Mutating a minibinder against an antibiotic biosynthesis monooxygenase

The target is an antibiotic biosynthesis monooxygenase from a Rhodospirillaceae bacterium.

Target sequence: MQAAIATLTAKEGAVDDLLAVGQEMAAAVNANEPGCLSYEVFKGEEANTIVFVERYENEAATEAHRNSDHFKTIGARMGPFMAARPAVLRLSDE

Starting binder sequence: GIKISEEEYEEVKGKIDFFMVIVEDMDEVSAETIREAIEEYFKDNPAAAYIFKKLAEIAENSPNGTISVDELYDEAERLAKELLQ

Predicted structure:
């Protein structure tokens, strides 16, 4: 099993817009990725942040997420709302 | 060469930050991955395309054909600032 915790920082005033795109991503992942065990987005404790909590069955499932059409199209819509590079914690039980 | 306004710089920075979403779960990024991203995401933005072409060249010229994720980000930011008027 692989997991990721990804923290994205929004531009001032854009956190709700970024969260909305993240929620669209979560809906698409949960509908279309059978190898994704869970995919959730939250507002973070830090100002202007959102946090993705993601779990995948294996490496192939993680790669399928990254290569999916919905990741590419919805994900590209996040850039305009972002203030900084994401912070990503990668986790594995293997 | 290419010179960009502050508004164009902010757009390019957004594209860099999004690319980091794609690759931040990796340790290193191959030249092939960078070139694919140019075609998928950056070809309609000349400054972003220029920056990522330079990054692909750095990766290709390294001993293992890759660039570390941290070095990629640092160099992308440096190149973007260099283009700023």
């Amino acid at each position: 099993m692989q997991a990721a915790i990804a923290t994205l920082t929004a531009k001032e005033g854009a956190v709700d817009d970024l969260l909305a795109v993240g929620q669209e991503m979560a809906a698409a992942v949960n509908a279309n990725e059978p190898g994704c065990l869970s995919y959730e987005v939250f507002k973070g404790e830090e100002a202007n942040t959102i946090v993705f909590v993601e779990r995948y069955e294996n490496e192939a499932a993680t790669e399928a997420h990254r290569n999916s059409d919905h990741f590419k199209t919805i994900g590209a819509r996040m850039g305009p709302f972002m203030a900084a590079r994401p912070a990503v914690l990668r986790l594995s039980d293997e | 060469g290419i010179k960009i306004s502050e508004e164009e710089y902010e757009e390019v920075k957004g594209k860099i930050d999004f690319f980091m979403v794609i690759v931040e779960d990796m340790d290193e990024v191959s030249a092939e991955t960078i070139r694919e991203a140019i075609e998928e995401y950056f070809k309609d933005n000349p400054a972003a395309a220029y920056i990522f072409k330079k990054l692909a060249e750095i990766a290709e010229n390294s001993p293992n054909g890759t660039i570390s994720v941290d070095e990629l980000y640092d160099e992308a930011e440096r190149l973007a600032k260099e283009l700023l008027q």

All structures and binding effects described here are predicted by computation, and none is an experimental measurement.

What does E24Y/Y73D do to the starting design? Predicted affinity decreases sharply, so the start remains the running best. Binder E24 forms a salt bridge with target R85 and rests against target P86 and V88, while binder Y73 lies against the same arginine. The candidate replaces both side chains and cannot be placed reliably on the target, so its contacts are unknown.

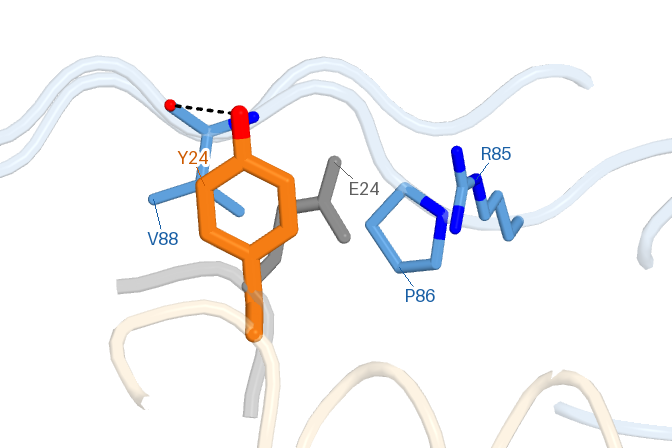
E24Y beside target R85, P86 and V88, with the old side chain gray, the new one orange and target residues blue. The close-ups each come from a single predicted structure, whose polar contacts are dashed; the discussion ignores those that don't recur across predictions.

How does F18Y/E24D/D70N fare? The modelled interface deteriorates badly, and the candidate is dropped. Binder Y18 stays against target G75 and A76 and adds a hydrogen bond to the target K72 backbone. The shorter acid at 24 pairs with target R66 instead of R85, and binder N70 offers R85 only a hydrogen bond in place of a salt bridge. Binder I22 also leaves target F71, so the cost may be spread across several sites.

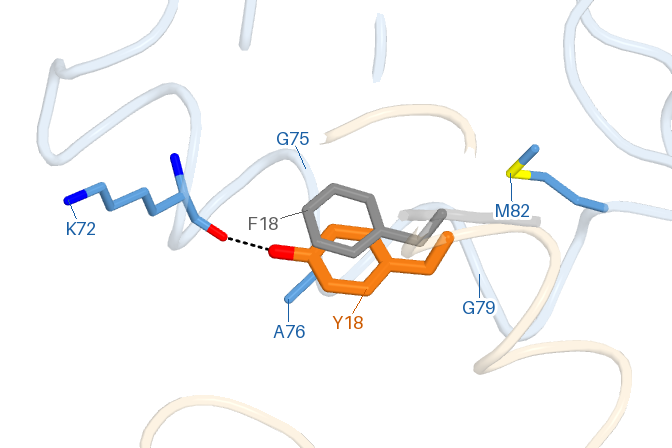
F18Y near target K72, G75 and A76.

What follows from E24H/M26D in the binder's loop? The pair is predicted to be strongly deleterious and is discarded. Binder H24 keeps target V88 and gains a backbone hydrogen bond with target R90, but has no salt bridge to R85. Binder M26 lies along target R66, whereas D26 only grazes R90. A short acid may be a poor substitute for methionine's long nonpolar surface, even among arginines.

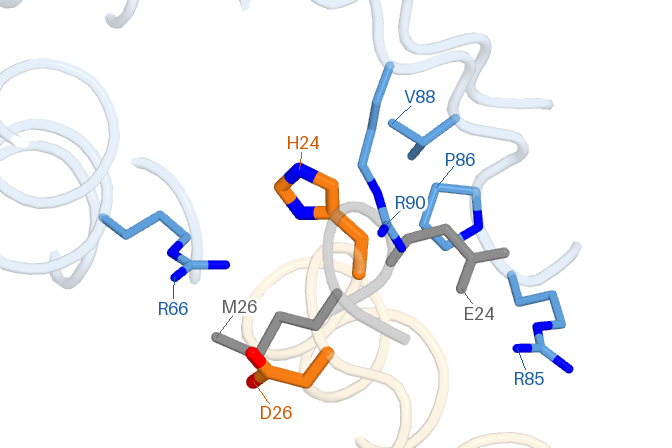
E24H/M26D among target R66, R85, V88 and R90.

How does the binder's fourth helix take V69D/D70H/Y73W? The modelled interaction gets much weaker, and the start still stands. All three original residues face target R85: V69 brushes it, D70 pairs with its charge and Y73 leans on it. The candidate has no dependable bound arrangement, so the mutations cannot be judged separately.

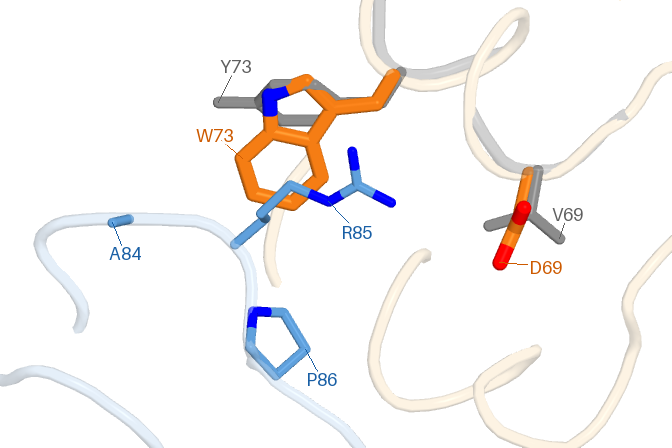
Y73W and V69D laid onto the earlier design's pose, with target A84, R85 and P86.

What is the effect of D17H/E24A? Predicted affinity increases, and this candidate becomes the running best. Binder H17 hydrogen bonds to the target backbone at M82, where D17 uses R85, and adds target A83 to its contacts with M82 and A84. Binder A24 keeps only target P86, while binder Y73 gains a hydrogen bond to the R85 backbone. Histidine may fit this target loop better, and the salt bridge from position 24 appears dispensable here.

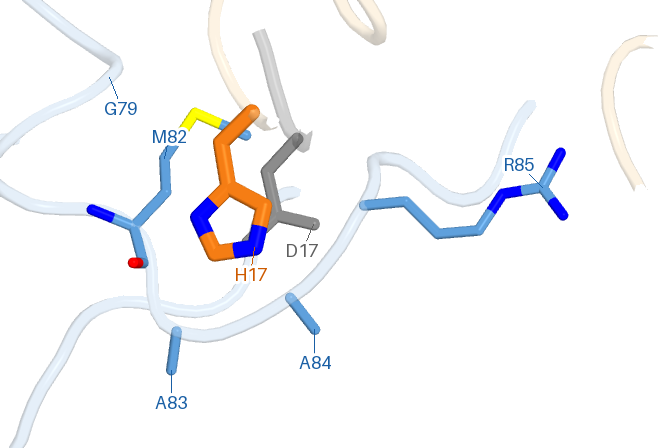
D17H beside target M82, A83, A84 and R85.

What does E10Y/V69W do to this new running best? The modelled interface deteriorates greatly, and neither mutation is kept. Tyrosine removes the acid that pairs with target K11, and tryptophan puts a large ring where valine just reaches target R85. Lost charge pairing and crowding are both plausible, but there is no trustworthy placement of the binder to check them against.

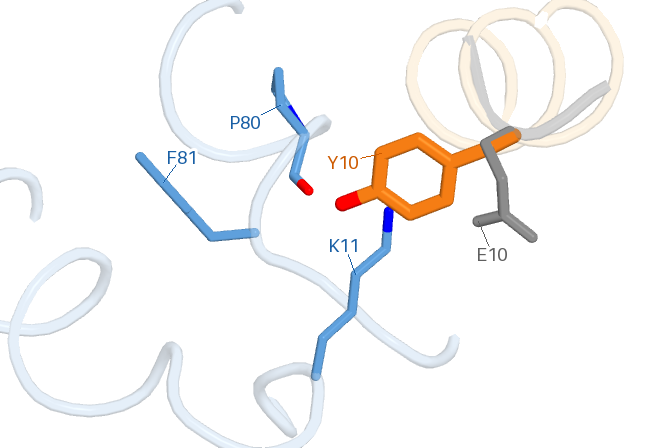
E10Y laid onto the earlier design's pose, near target K11, P80 and F81.

How does M20P/Y73Q compare? Predicted affinity decreases steeply, leaving the running best unchanged. Binder M20 and Y73 both lie against target R85, and with both replaced, no convincing complex emerges. Proline lacks the backbone hydrogen that a helix needs, so it may also distort the binder's first helix.

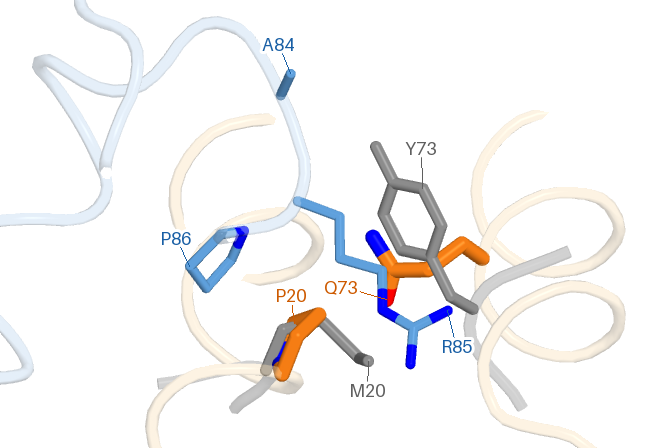
M20P/Y73Q with target A84, R85 and P86.

What comes of Y41G/Y73F? It is predicted to be highly deleterious and is set aside. Glycine removes the binder's ring from target K72 and may loosen the second helix. Binder F73 still touches target R85 but, lacking the hydroxyl, makes no hydrogen bond to its backbone. Either mutation could carry the cost.

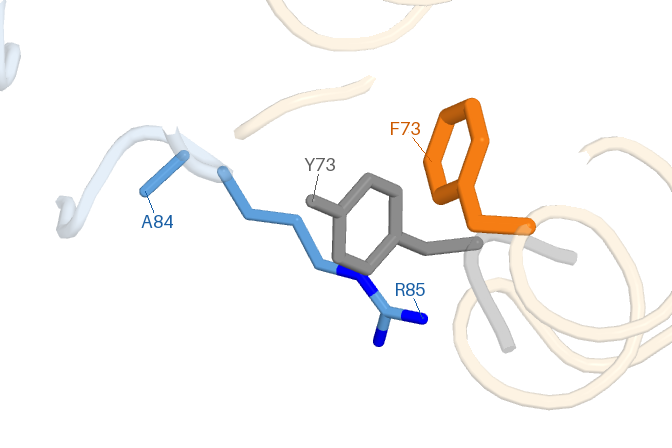
Y73F next to target A84 and R85.

Where does A24I/Y73Q lead? The modelled interaction gets far weaker, and the candidate is dropped. Binder I24 reaches target V88 as well as P86, and binder Q73 stays against target R85 without the backbone hydrogen bond. Meanwhile binder I22 leaves target F71 and K72, and binder M26 leaves target R66. These wider losses may outweigh the local gain.

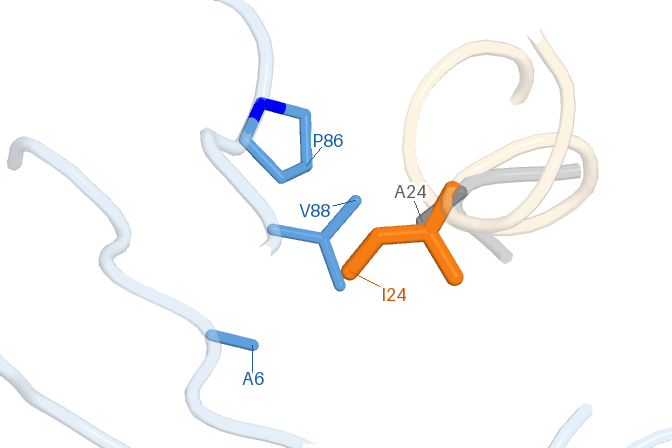
A24I near target A6, P86 and V88.

What happens with I22L/G65N? The modelled interface improves, and both mutations join the running best. Binder L22 sits against target F71 and K72 just as isoleucine does, and binder position 65 has no lasting target contact before or after. The contacts do not explain the gain, although leucine generally suits a helix better than isoleucine.

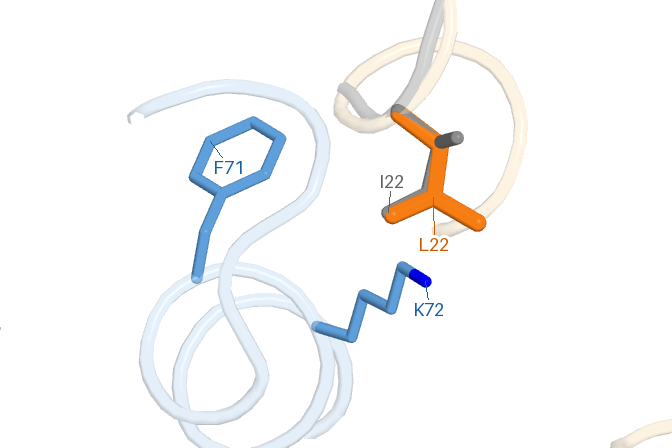
I22L beside target F71 and K72.

How does the design respond to V21A/D25M? Predicted affinity decreases sharply, so the pair is discarded. Binder V21 nestles against target F71 and M82, whereas alanine only skims F71 and P86. Binder M25 keeps the backbone hydrogen bond with target R90 and touches target A4, but gives up the salt bridge to R66. Thinner hydrophobic contact and the missing charge could both contribute.

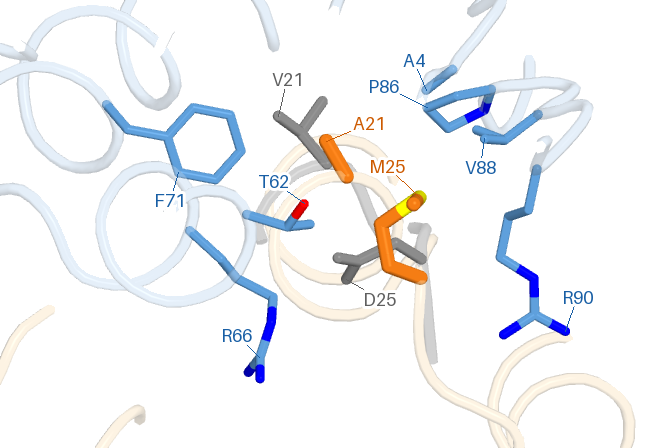
V21A/D25M among target A4, R66, F71, P86 and R90.

What does D27Q/Y73F bring? The modelled interface deteriorates severely, and the running best holds. Binder D27 forms a salt bridge with target R90, which neutral glutamine hardly reaches. Binder F73 touches target R85 and P86 without the backbone hydrogen bond, and the salt bridge to R85 passes from binder D70 to D74. The rearranged contacts apparently do not make up for the losses.

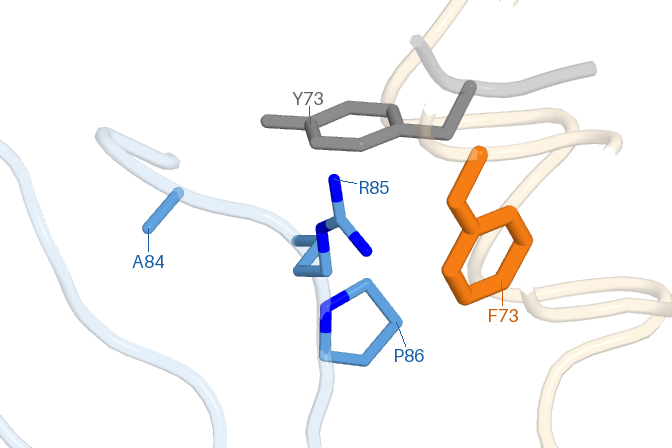
Y73F with target A84, R85 and P86.

What results from F18G/T33K/V69N? The modelled interaction gets stronger, and all three mutations are carried forward. Binder G18 only skims target G75, A76 and G79, but binder H17 now reaches G79, and binder V21 reaches G75 and M78. Removing the ring may let the binder's helix settle closer to the target's. Binder N69 also adds hydrogen bonding with target R85, while binder K33 merely brushes target N67. No one mutation can be given the credit.

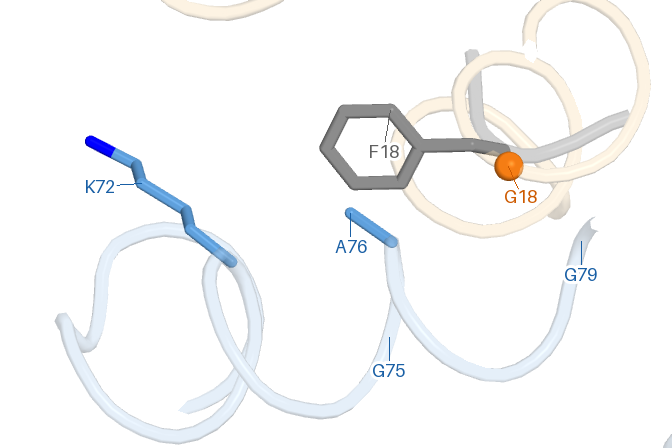
F18G facing target K72, G75, A76 and G79.

How does H17N/K33M fare? It is predicted to be about neutral and is not adopted. Binder N17 loses histidine's contacts with target G79 and A83 but hydrogen bonds to the target backbone at both M82 and R85, perhaps an even trade. Binder M33 makes no persistent contact, and the lysine has little to lose.

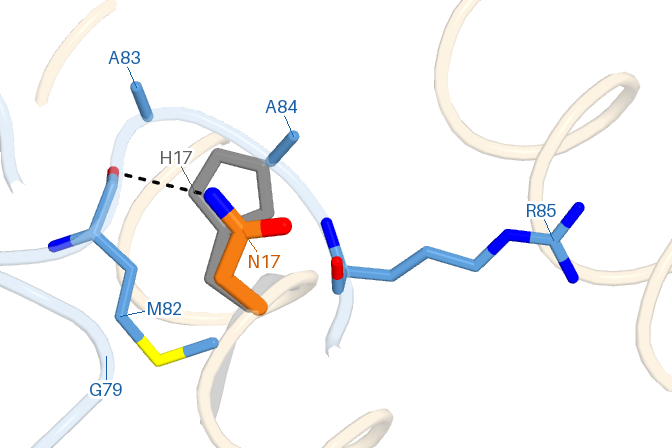
H17N beside target G79, M82, A83, A84 and R85.

What is the effect of L22I/A24Y? Predicted affinity is essentially unchanged, and the running best stays. Binder Y24 extends beyond target P86 to A6, F71 and V88, and hydrogen bonds to target E54. Binder I22 keeps target K72 but loses leucine's contacts with F71 and G75. A large ring can evidently fit at 24, and its gains may offset the losses at 22.

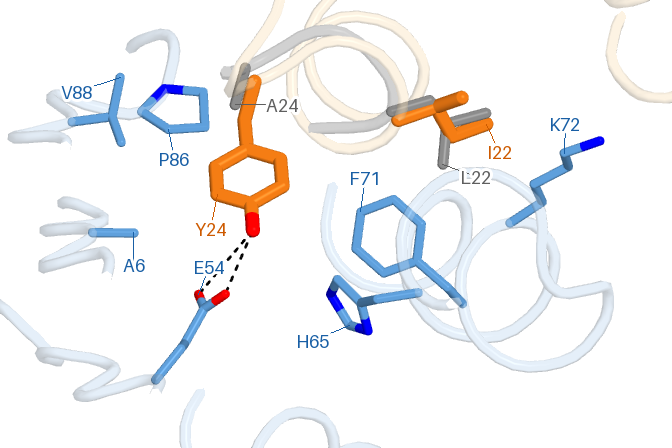
L22I/A24Y among target A6, E54, F71, K72, P86 and V88.

What does G14Y/G18A do in the binder's first helix? The modelled interaction gets weaker, and the candidate is dropped. Binder Y14 covers target G79 and P80, which glycine scarcely meets, and hydrogen bonds to target K11. Binder A18 rests on target A76, while binder Y41 loses its contact with that residue. Despite the new contacts, the added bulk may hinder a close approach to the target helix.

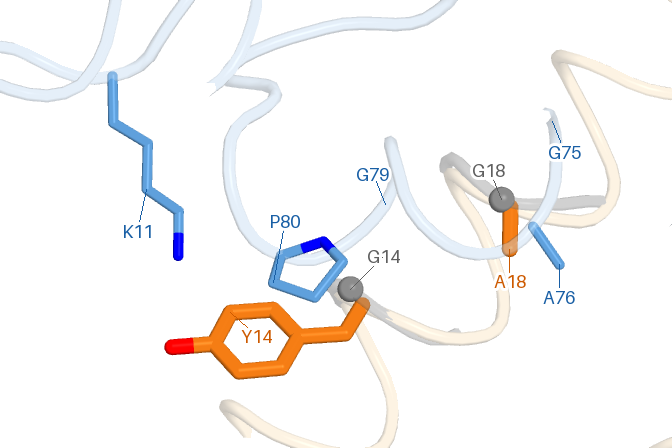
G14Y/G18A near target K11, A76, G79 and P80.

How does L22F/K33L/D70E compare? The modelled interface holds roughly steady, and the running best is retained. Binder F22 trades target F71 for A76 while keeping K72 and G75, and binder L33 has no stable contact. Binder E70 touches target R85 without a salt bridge, and the backbone hydrogen bonds linking binder N69 and Y73 to that arginine disappear. Those particular bonds therefore seem dispensable in this setting.

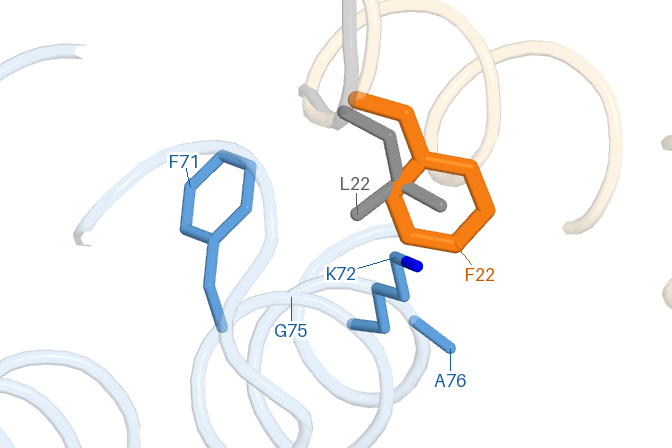
L22F beside target F71, K72, G75 and A76.

What follows from G18P/L22P? Predicted affinity decreases drastically, and neither mutation is kept. Binder G18 and L22 lie a turn apart, facing the target helix that carries F71, K72 and G75. The candidate finds no reliable position on the target, plausibly because the prolines disrupt the binder's first helix as well as removing leucine's contacts.

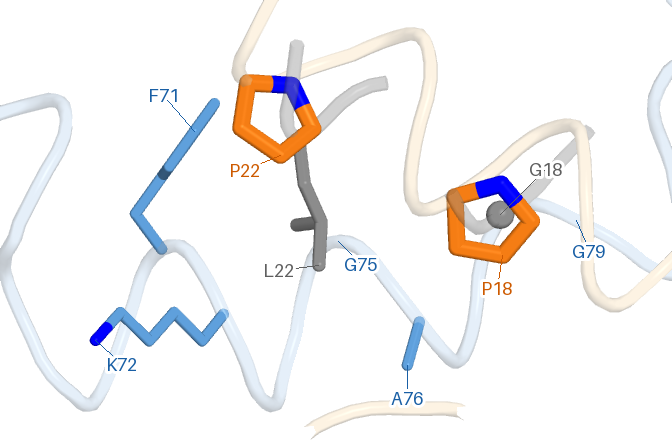
G18P/L22P with target F71, K72, G75, A76 and G79.

The best design overall carries D17H/F18G/I22L/E24A/T33K/G65N/V69N. Its modelled interaction is far stronger than that of the start, and its interface is predicted with confidence.

Final binder sequence: GIKISEEEYEEVKGKIHGFMVLVADMDEVSAEKIREAIEEYFKDNPAAAYIFKKLAEIAENSPNNTISNDELYDEAERLAKELLQ

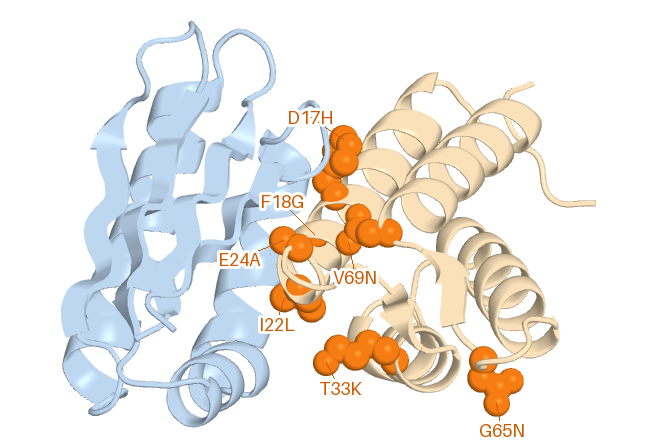
The whole final complex, with the target pale blue, the binder pale orange and side chains that differ from the start as orange spheres.

The predictions favor a binder whose first helix lies close against the target helix from F71 to G79. Binder V21 and L22 supply the hydrophobic contact, with isoleucine or phenylalanine tolerated at 22 in the combinations tried, and glycine at 18 appears to leave room for the approach. At binder position 17, histidine or asparagine can hydrogen bond to the target backbone at M82. Position 24 needs no charge, and alanine serves.

Around that core, the predictions favor binder acids facing the target's basic residues: E10 with target K11, D25 with target R66 and D27 with target R90. Binder M26 adds nonpolar contact with R66, and binder Y41 rests on target A76. Target R85 is surrounded by binder M20, N69, D70 and Y73, a mix of nonpolar surface and polar partners. Tyrosine is the safest choice at 73, since every candidate replacing it is predicted to be strongly deleterious, although each also carries another mutation. With the same caution, the predictions argue against proline in the first helix, added bulk at 14 and 18 together, aspartate or tryptophan at 69, shrinking V21 or Y41, and removing the acids at 10, 25 and 27.